User: The target is a c-type cytochrome from Devosia.

Target sequence: MKTYQRLALVLATLLAPALPGFAEDTAPSTPTSLAETIALGEPIYIRRCQECHGAKGGGFVGPKLSGNQRLANAEFVIRQITNGSADMPAFGKRLTPEELLAVGTYVRNSWDNSFGAFTE

Starting binder: EDLDSSDLHPRLVRAIASLAAAGLSEKETRRAARRILKKYRDKVDEEYMRSARGMMEKALRKLFGQ

All structures and outcomes here come from computation rather than measurement, so real binding may differ.

How is Y48I expected to bind relative to the starting design?

Advisor: It is likely impaired. The binder's Tyr48, in helix 3, rests against target Pro89 and Arg94 and hydrogen-bonds to the arginine. With isoleucine, the model cannot place the binder reliably, perhaps because the shorter side chain lacks the ring's reach. The starting design remains the parent.

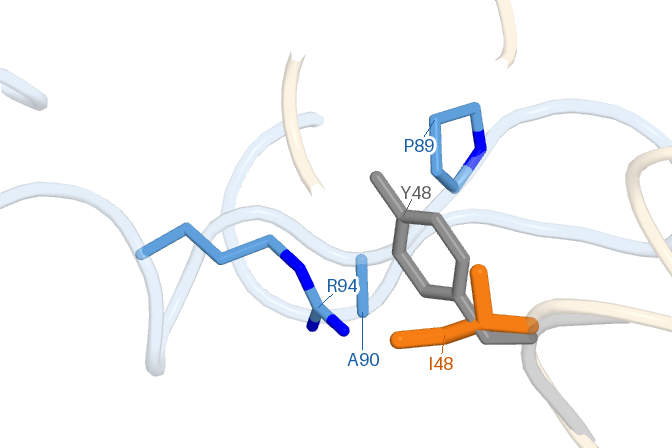
Y48I overlaid on the parent's pose near target Pro89, Ala90 and Arg94, with the old side chain gray, the new one orange and target residues blue. In every panel, a dashed line is a polar contact in that particular model; the description keeps to bonds found in a majority of the models.

User: Would P10D be expected to raise or lower binding?

Advisor: It is predicted to lower it. The binder's Pro10, in helix 1, lies against target Glu51. Aspartate would put like charges together, which may be why no dependable complex emerges.

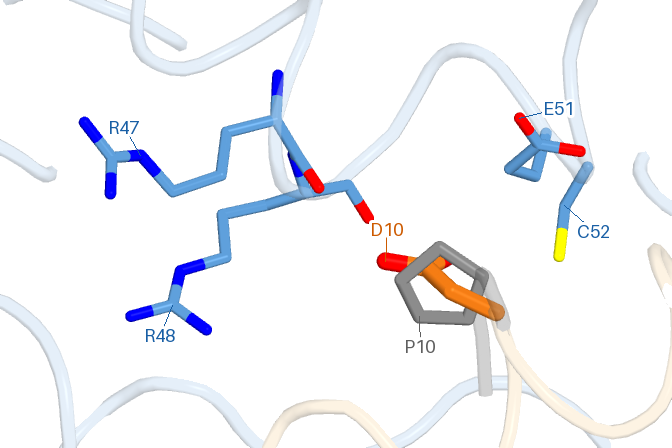
P10D near target Arg47, Arg48, Glu51 and Cys52.

User: Does S51T leave predicted affinity intact?

Advisor: Yes, predicted affinity is about the same. The binder's Ser51, in helix 3, hydrogen-bonds to the backbone of target Asp87, whereas threonine only grazes that loop. Binder Asp4 gains a salt bridge to target Arg48, possibly compensating. The parent keeps serine.

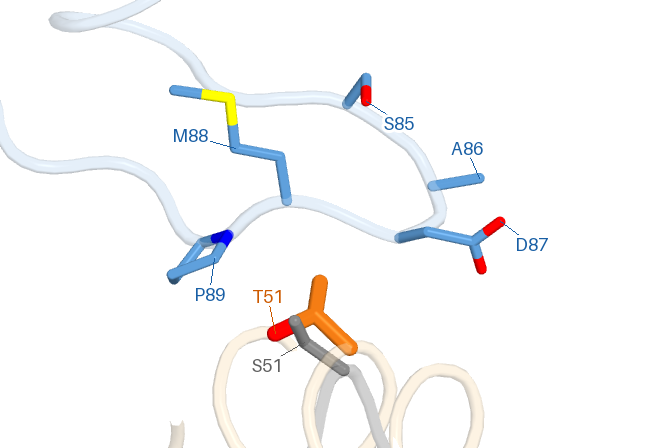
S51T beside the target loop from Ser85 to Pro89.

User: True or false: S6L would outperform the parent.

Advisor: True, by a wide predicted margin. The binder's Ser6, in helix 1, hydrogen-bonds to target Arg48, while leucine nestles among target Arg48, Phe91, Arg94 and Leu95. Those hydrophobic residues and the arginines' carbon stems seem to form a pocket that serine leaves unfilled. Elsewhere, binder Asp4 gains a salt bridge to target Arg48, and binder Tyr48 loses its hydrogen bond. This variant becomes the parent.

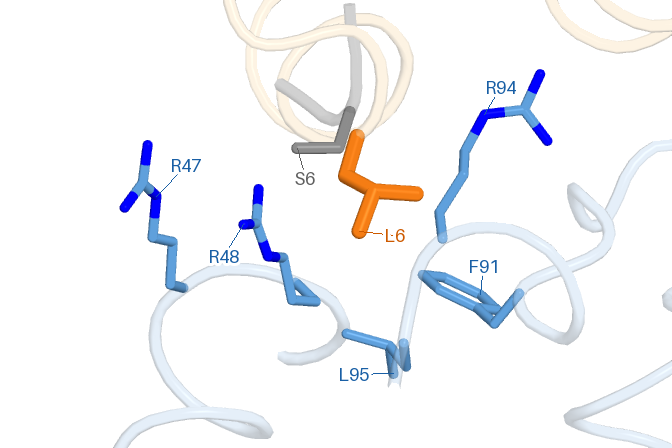
S6L among target Arg47, Arg48, Phe91, Arg94 and Leu95.

User: What is D4E/H9R/M55L expected to do to binding?

Advisor: Decline, and a steep one, is the prediction. In the parent, Asp4 pairs with target Arg47 and Arg48, His9 touches target Pro89, and Met55 lies against target Cys52, Val61 and Asp87. The variant has no trustworthy pose. An added positive charge near the target's arginines could hurt, but the three mutations cannot be separated.

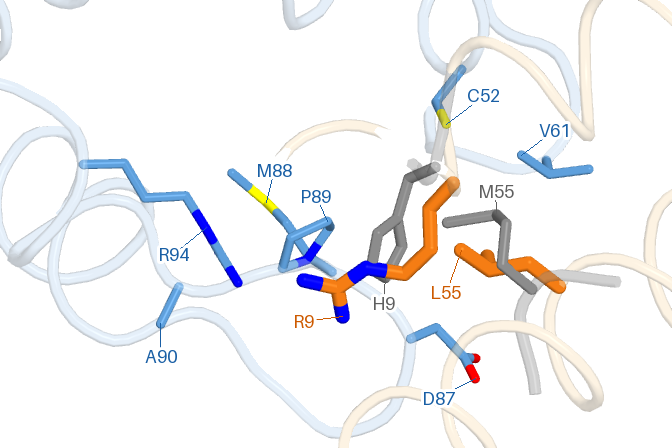
M55L and H9R with target Cys52, Val61, Asp87, Pro89 and Arg94.

User: What is the expected outcome of S5P?

Advisor: Predicted binding improves. The binder's Ser5 hydrogen-bonds to target Arg94, and proline packs against that residue instead. Proline often suits the start of a helix, so it may also steady helix 1 beside Leu6. The mutation is carried forward.

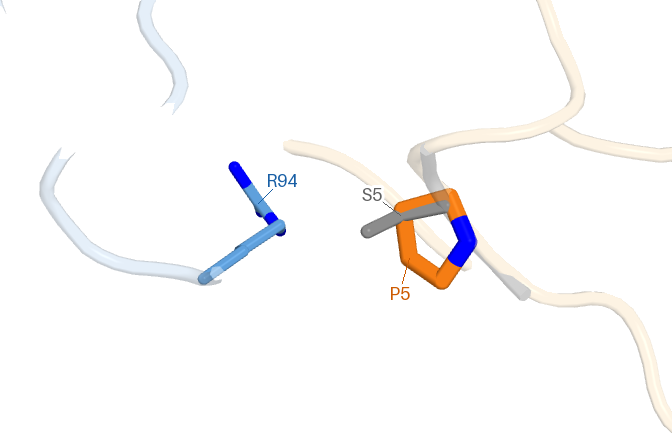
S5P beside target Arg94.

User: Is V13A/A32E/K62I predicted to raise or lower binding?

Advisor: It is expected to raise it. The binder's Val13 touches target Glu51, Phe60 and Val61, while alanine reaches only Glu51. In helix 3, Lys62 contacts target Phe60 and hydrogen-bonds to its backbone; isoleucine covers both Phe60 and Val61, a plausible hydrophobic match. Binder position 32, in helix 2, makes no lasting contact, and binder Ser51 loses its bond to target Asp87. No single mutation can be credited, and all three join the parent.

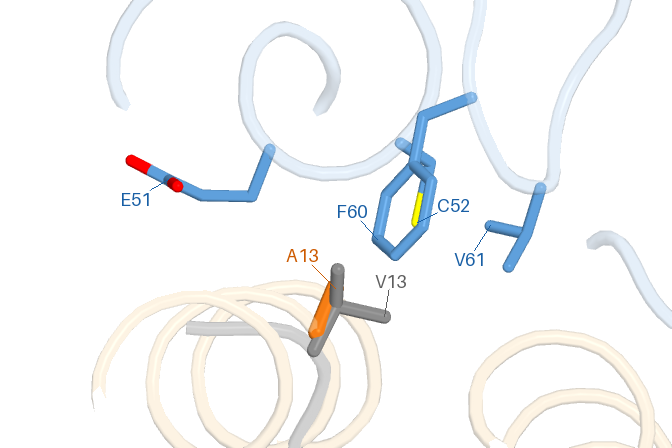
V13A near target Glu51, Cys52, Phe60 and Val61.

User: Does P10Y leave modelled affinity intact?

Advisor: No, predicted affinity drops sharply. The binder's Pro10 sits against target Arg48 and Glu51. Tyrosine contacts target Arg47 and Glu51 instead, and binder Arg14 loses its salt bridge to Glu51. Together with P10D, this suggests the site prefers something compact and uncharged.

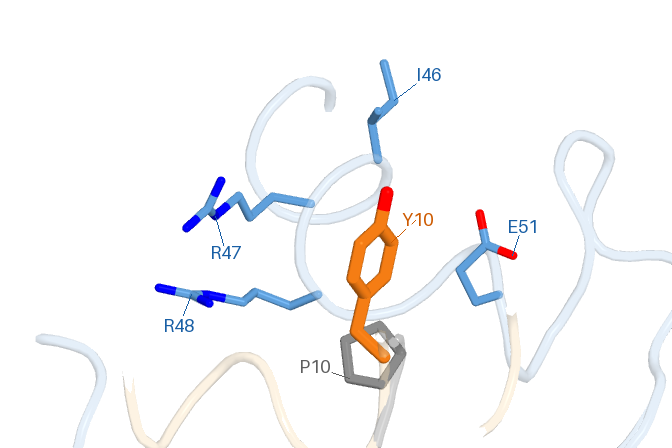
P10Y near target Ile46, Arg47, Arg48 and Glu51.

User: True or false: S18E/S25T/I36L would outperform the parent.

Advisor: False, the two are expected to roughly tie. These binder positions, in helix 1, a loop and helix 2 respectively, have no persistent target contact before or after. The parent is unchanged.

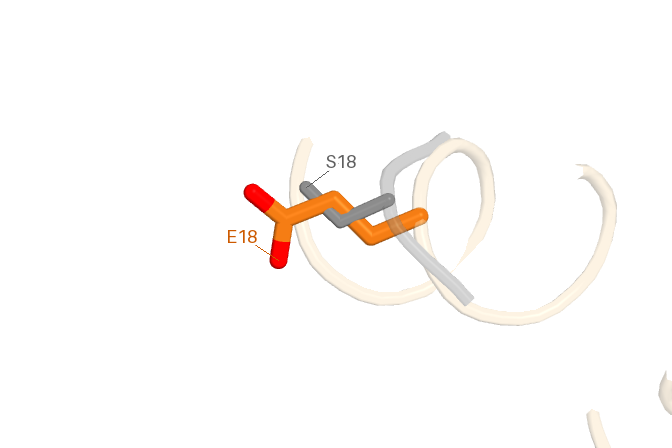
S18E, with no target residue close enough to show.

User: What is the verdict on D7Y?

Advisor: Decline, predicted to be large. The binder's Asp7, in helix 1, forms salt bridges with target Arg47 and Arg48. Tyrosine merely brushes them, and binder Asp4 also loses its bridge to Arg47. This arginine pair appears to need negative charge opposite it.

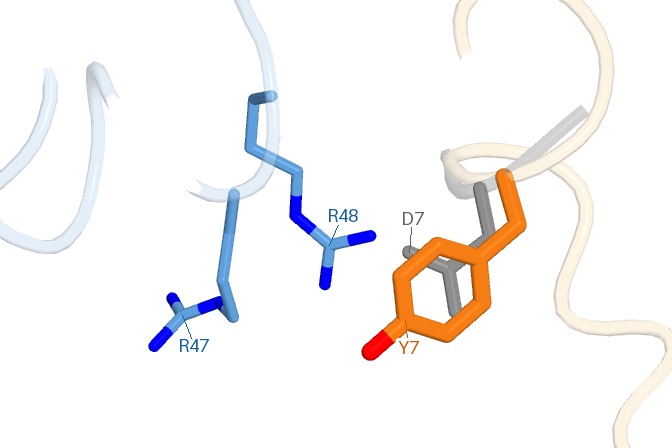
D7Y facing target Arg47 and Arg48.

User: How is S18E expected to fare alone?

Advisor: It is likely comparable to the parent. Neither serine nor glutamate engages the target steadily here, so the new charge has no evident partner. It is not kept.

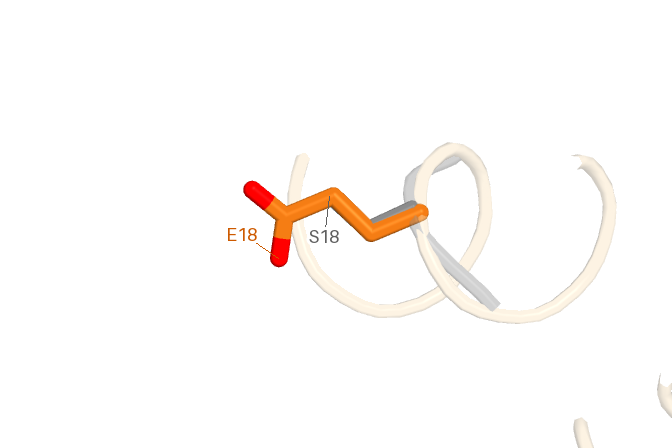
S18E, with no target residue in range.

User: Would S25T alone be expected to raise or lower binding?

Advisor: Neither; predicted binding is about unchanged. It adds a methyl group to a binder loop position outside the interface, and the parent stays as it is.

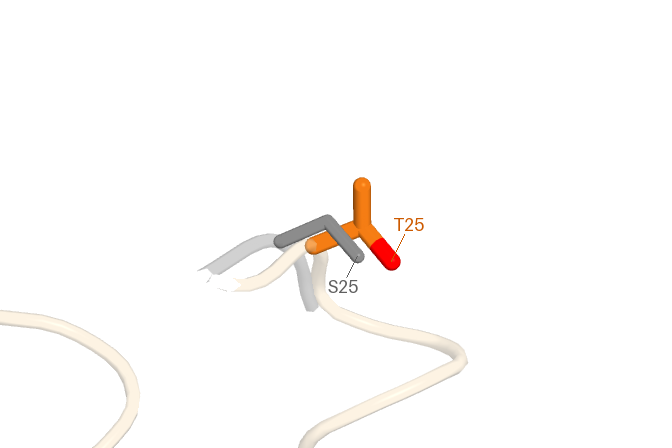
S25T, with no target residue nearby.

User: Is A13H/S51V/K58I expected to leave affinity intact?

Advisor: No, computed affinity falls a long way. In the parent, Ala13 touches target Glu51, Ser51 now hydrogen-bonds to the backbone of target Ala86, and Lys58 contacts target Val61 and bonds to its backbone. The variant's placement is uncertain. Crowding at position 13 or the loss of two hydrogen-bonding side chains could be responsible.

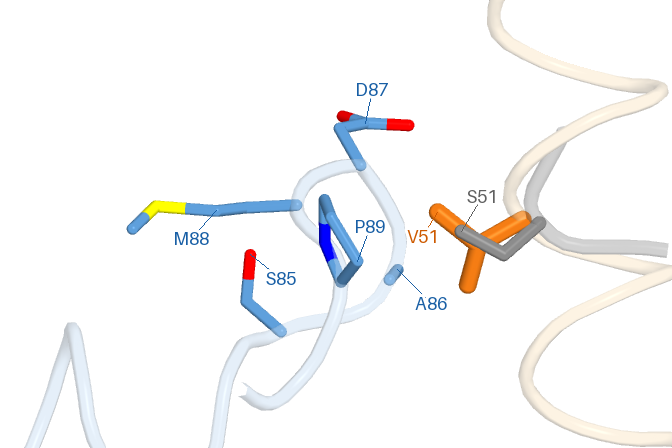
S51V beside the target loop from Ser85 to Pro89.

User: True or false: M55H would outperform the parent.

Advisor: False, it is predicted to underperform badly. Both methionine and histidine at this helix 3 position touch target Val61. Binder Ala13 gains contact with target Phe60, but binder Ile62 loses target Val61 and binder Asp4 loses its bridge to target Arg47. A rigid, polar ring may fit less well than flexible methionine and shift the binder.

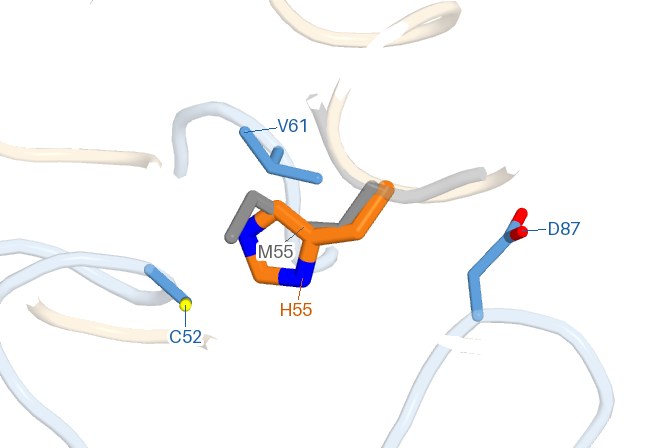
M55H near target Cys52, Val61 and Asp87.

User: Sum up the effect of P5S/L6S/R53E.

Advisor: Decline, and the model makes it severe. The binder's restored Ser5 and Ser6 hydrogen-bond to target Arg94 and Arg48 respectively, and Ser6 still touches Arg94, but leucine's contacts with target Phe91 and Leu95 vanish. Binder position 53 has no steady contact either way, so undoing the two earlier gains is the probable cause.

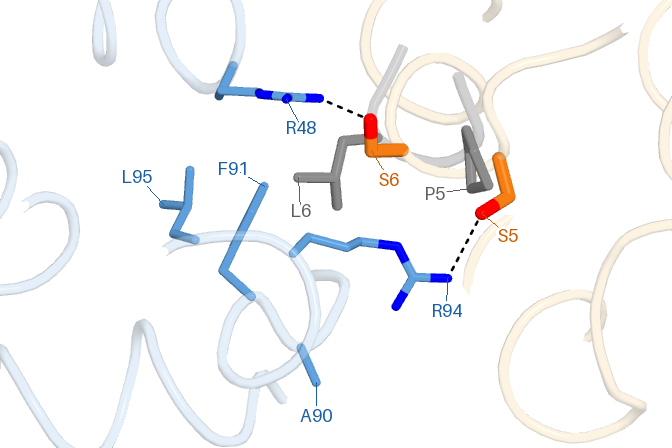
L6S and P5S near target Arg48, Ala90, Phe91, Arg94 and Leu95.

User: What outcome is expected for L6S/E32K/I62K?

Advisor: Predicted binding is much impaired. The binder's Ser6 again gives up target Phe91 and Leu95, and binder Pro5 loses contact with target Arg94. Binder Lys62 touches target Phe60 and Val61, as isoleucine does, and position 32 stays out of the interface. The emptied pocket is the leading suspect, though this variant does not isolate it.

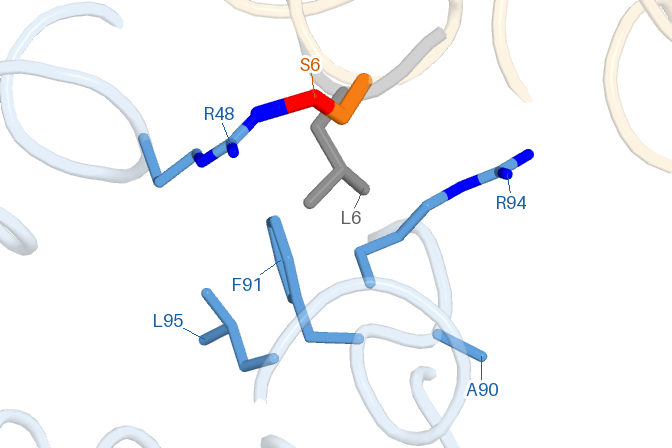
L6S near target Arg48, Ala90, Phe91, Arg94 and Leu95.

User: Is S51H predicted to raise or lower binding?

Advisor: It is expected to lower it. The binder's Ser51 hydrogen-bonds to the backbone of target Ala86, whereas histidine only leans on that residue. Threonine is tolerated earlier without a backbone bond, so the ring's bulk may matter more than the lost bond.

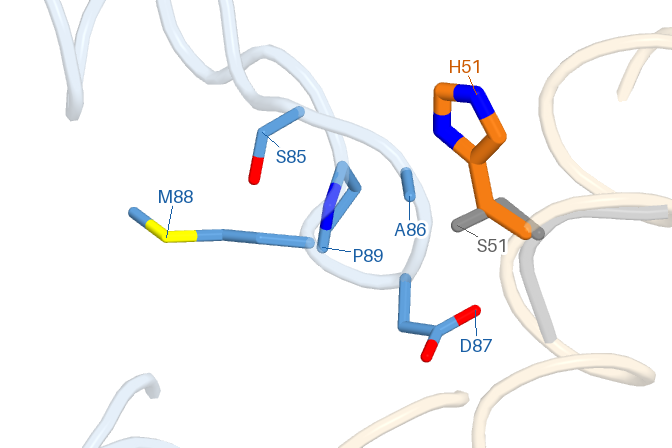
S51H beside the target loop from Ser85 to Pro89.

User: Does H9M/P10D/A13Y leave predicted affinity intact?

Advisor: No, expected affinity drops heavily. In the parent, His9 meets target Pro89, Pro10 meets target Arg48 and Glu51, and Ala13 also meets Glu51. The model finds no convincing arrangement for the variant. P10D is unfavorable alone in the starting design, and tyrosine may add crowding, but each mutation's share is unknown.

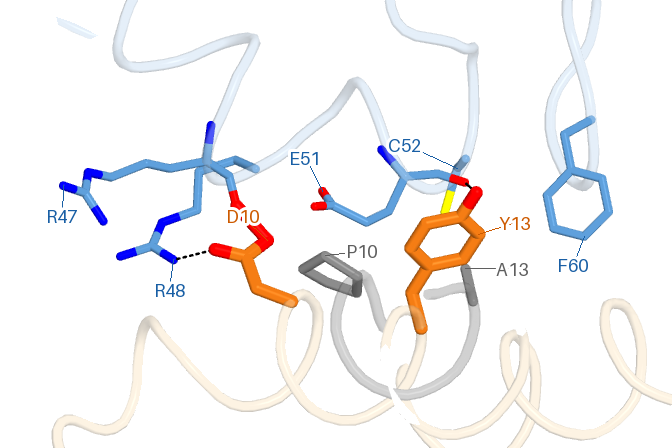
A13Y and P10D near target Arg47, Arg48, Glu51, Cys52 and Phe60.

User: True or false: K38E/S51T/G54A would outperform the parent.

Advisor: True, according to the prediction. The binder's Thr51 trades serine's hydrogen bond for packing against target Ala86 and Asp87. Binder Ala54 sits against Asp87, which glycine hardly reaches, and binder Lys58 gains a salt bridge to it. Position 38, in helix 2, makes no stable contact. A closer fit to this loop, perhaps with alanine stiffening helix 3, could explain the gain. S51T alone ties in the starting design, so the credit stays with the combination, which is kept.

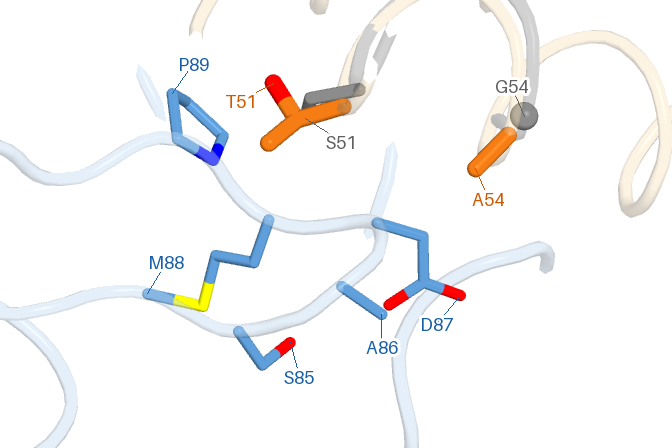
S51T and G54A beside the target loop from Ser85 to Pro89.

User: Which design is best overall?

Advisor: That last variant, which carries S5P/S6L/V13A/A32E/K38E/S51T/G54A/K62I. It has a confidently modelled interface and is predicted to bind far better than the starting design.

Final sequence: EDLDPLDLHPRLARAIASLAAAGLSEKETRREARRILEKYRDKVDEEYMRTARAMMEKALRILFGQ

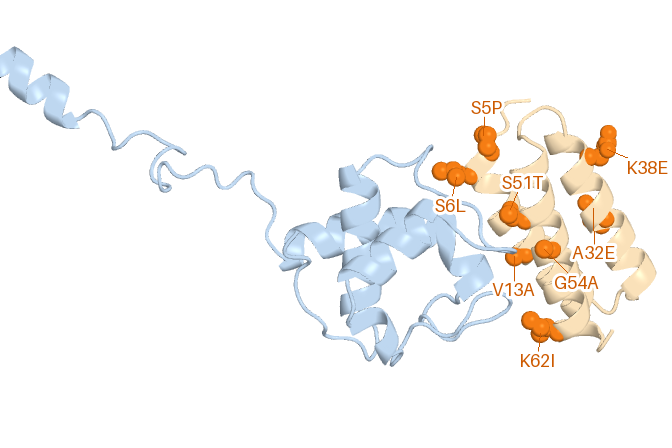
The final complex, with the target pale blue, the binder pale orange and side chains that differ from the start as orange spheres.

User: What does this target want from a binder?

Advisor: Around helix 1, the predictions favor a hydrophobic anchor, Leu6, among target Arg48, Phe91, Arg94 and Leu95, with Pro5 beside it. They favor acidic Asp4 and Asp7 opposite target Arg47 and Arg48, and compact Pro10 and Ala13 against target Glu51, which pairs with binder Arg14.

On helix 3, they favor aromatic Tyr48 against target Pro89 and Arg94, small side chains at 51 and 54 along the target's Ala86 and Asp87, and flexible Met55 near target Val61. Binder Lys58 links target Val61 and Asp87, while binder Ile62 and Leu63 cover target Phe60, though these last choices are not tested singly.

The predictions argue against serine at binder position 6, losing the charge at 7, aspartate or tyrosine at 10, isoleucine at 48, and histidine at 51 or 55. The mutations tried at 18, 25 and 36, outside the interface, make little predicted difference.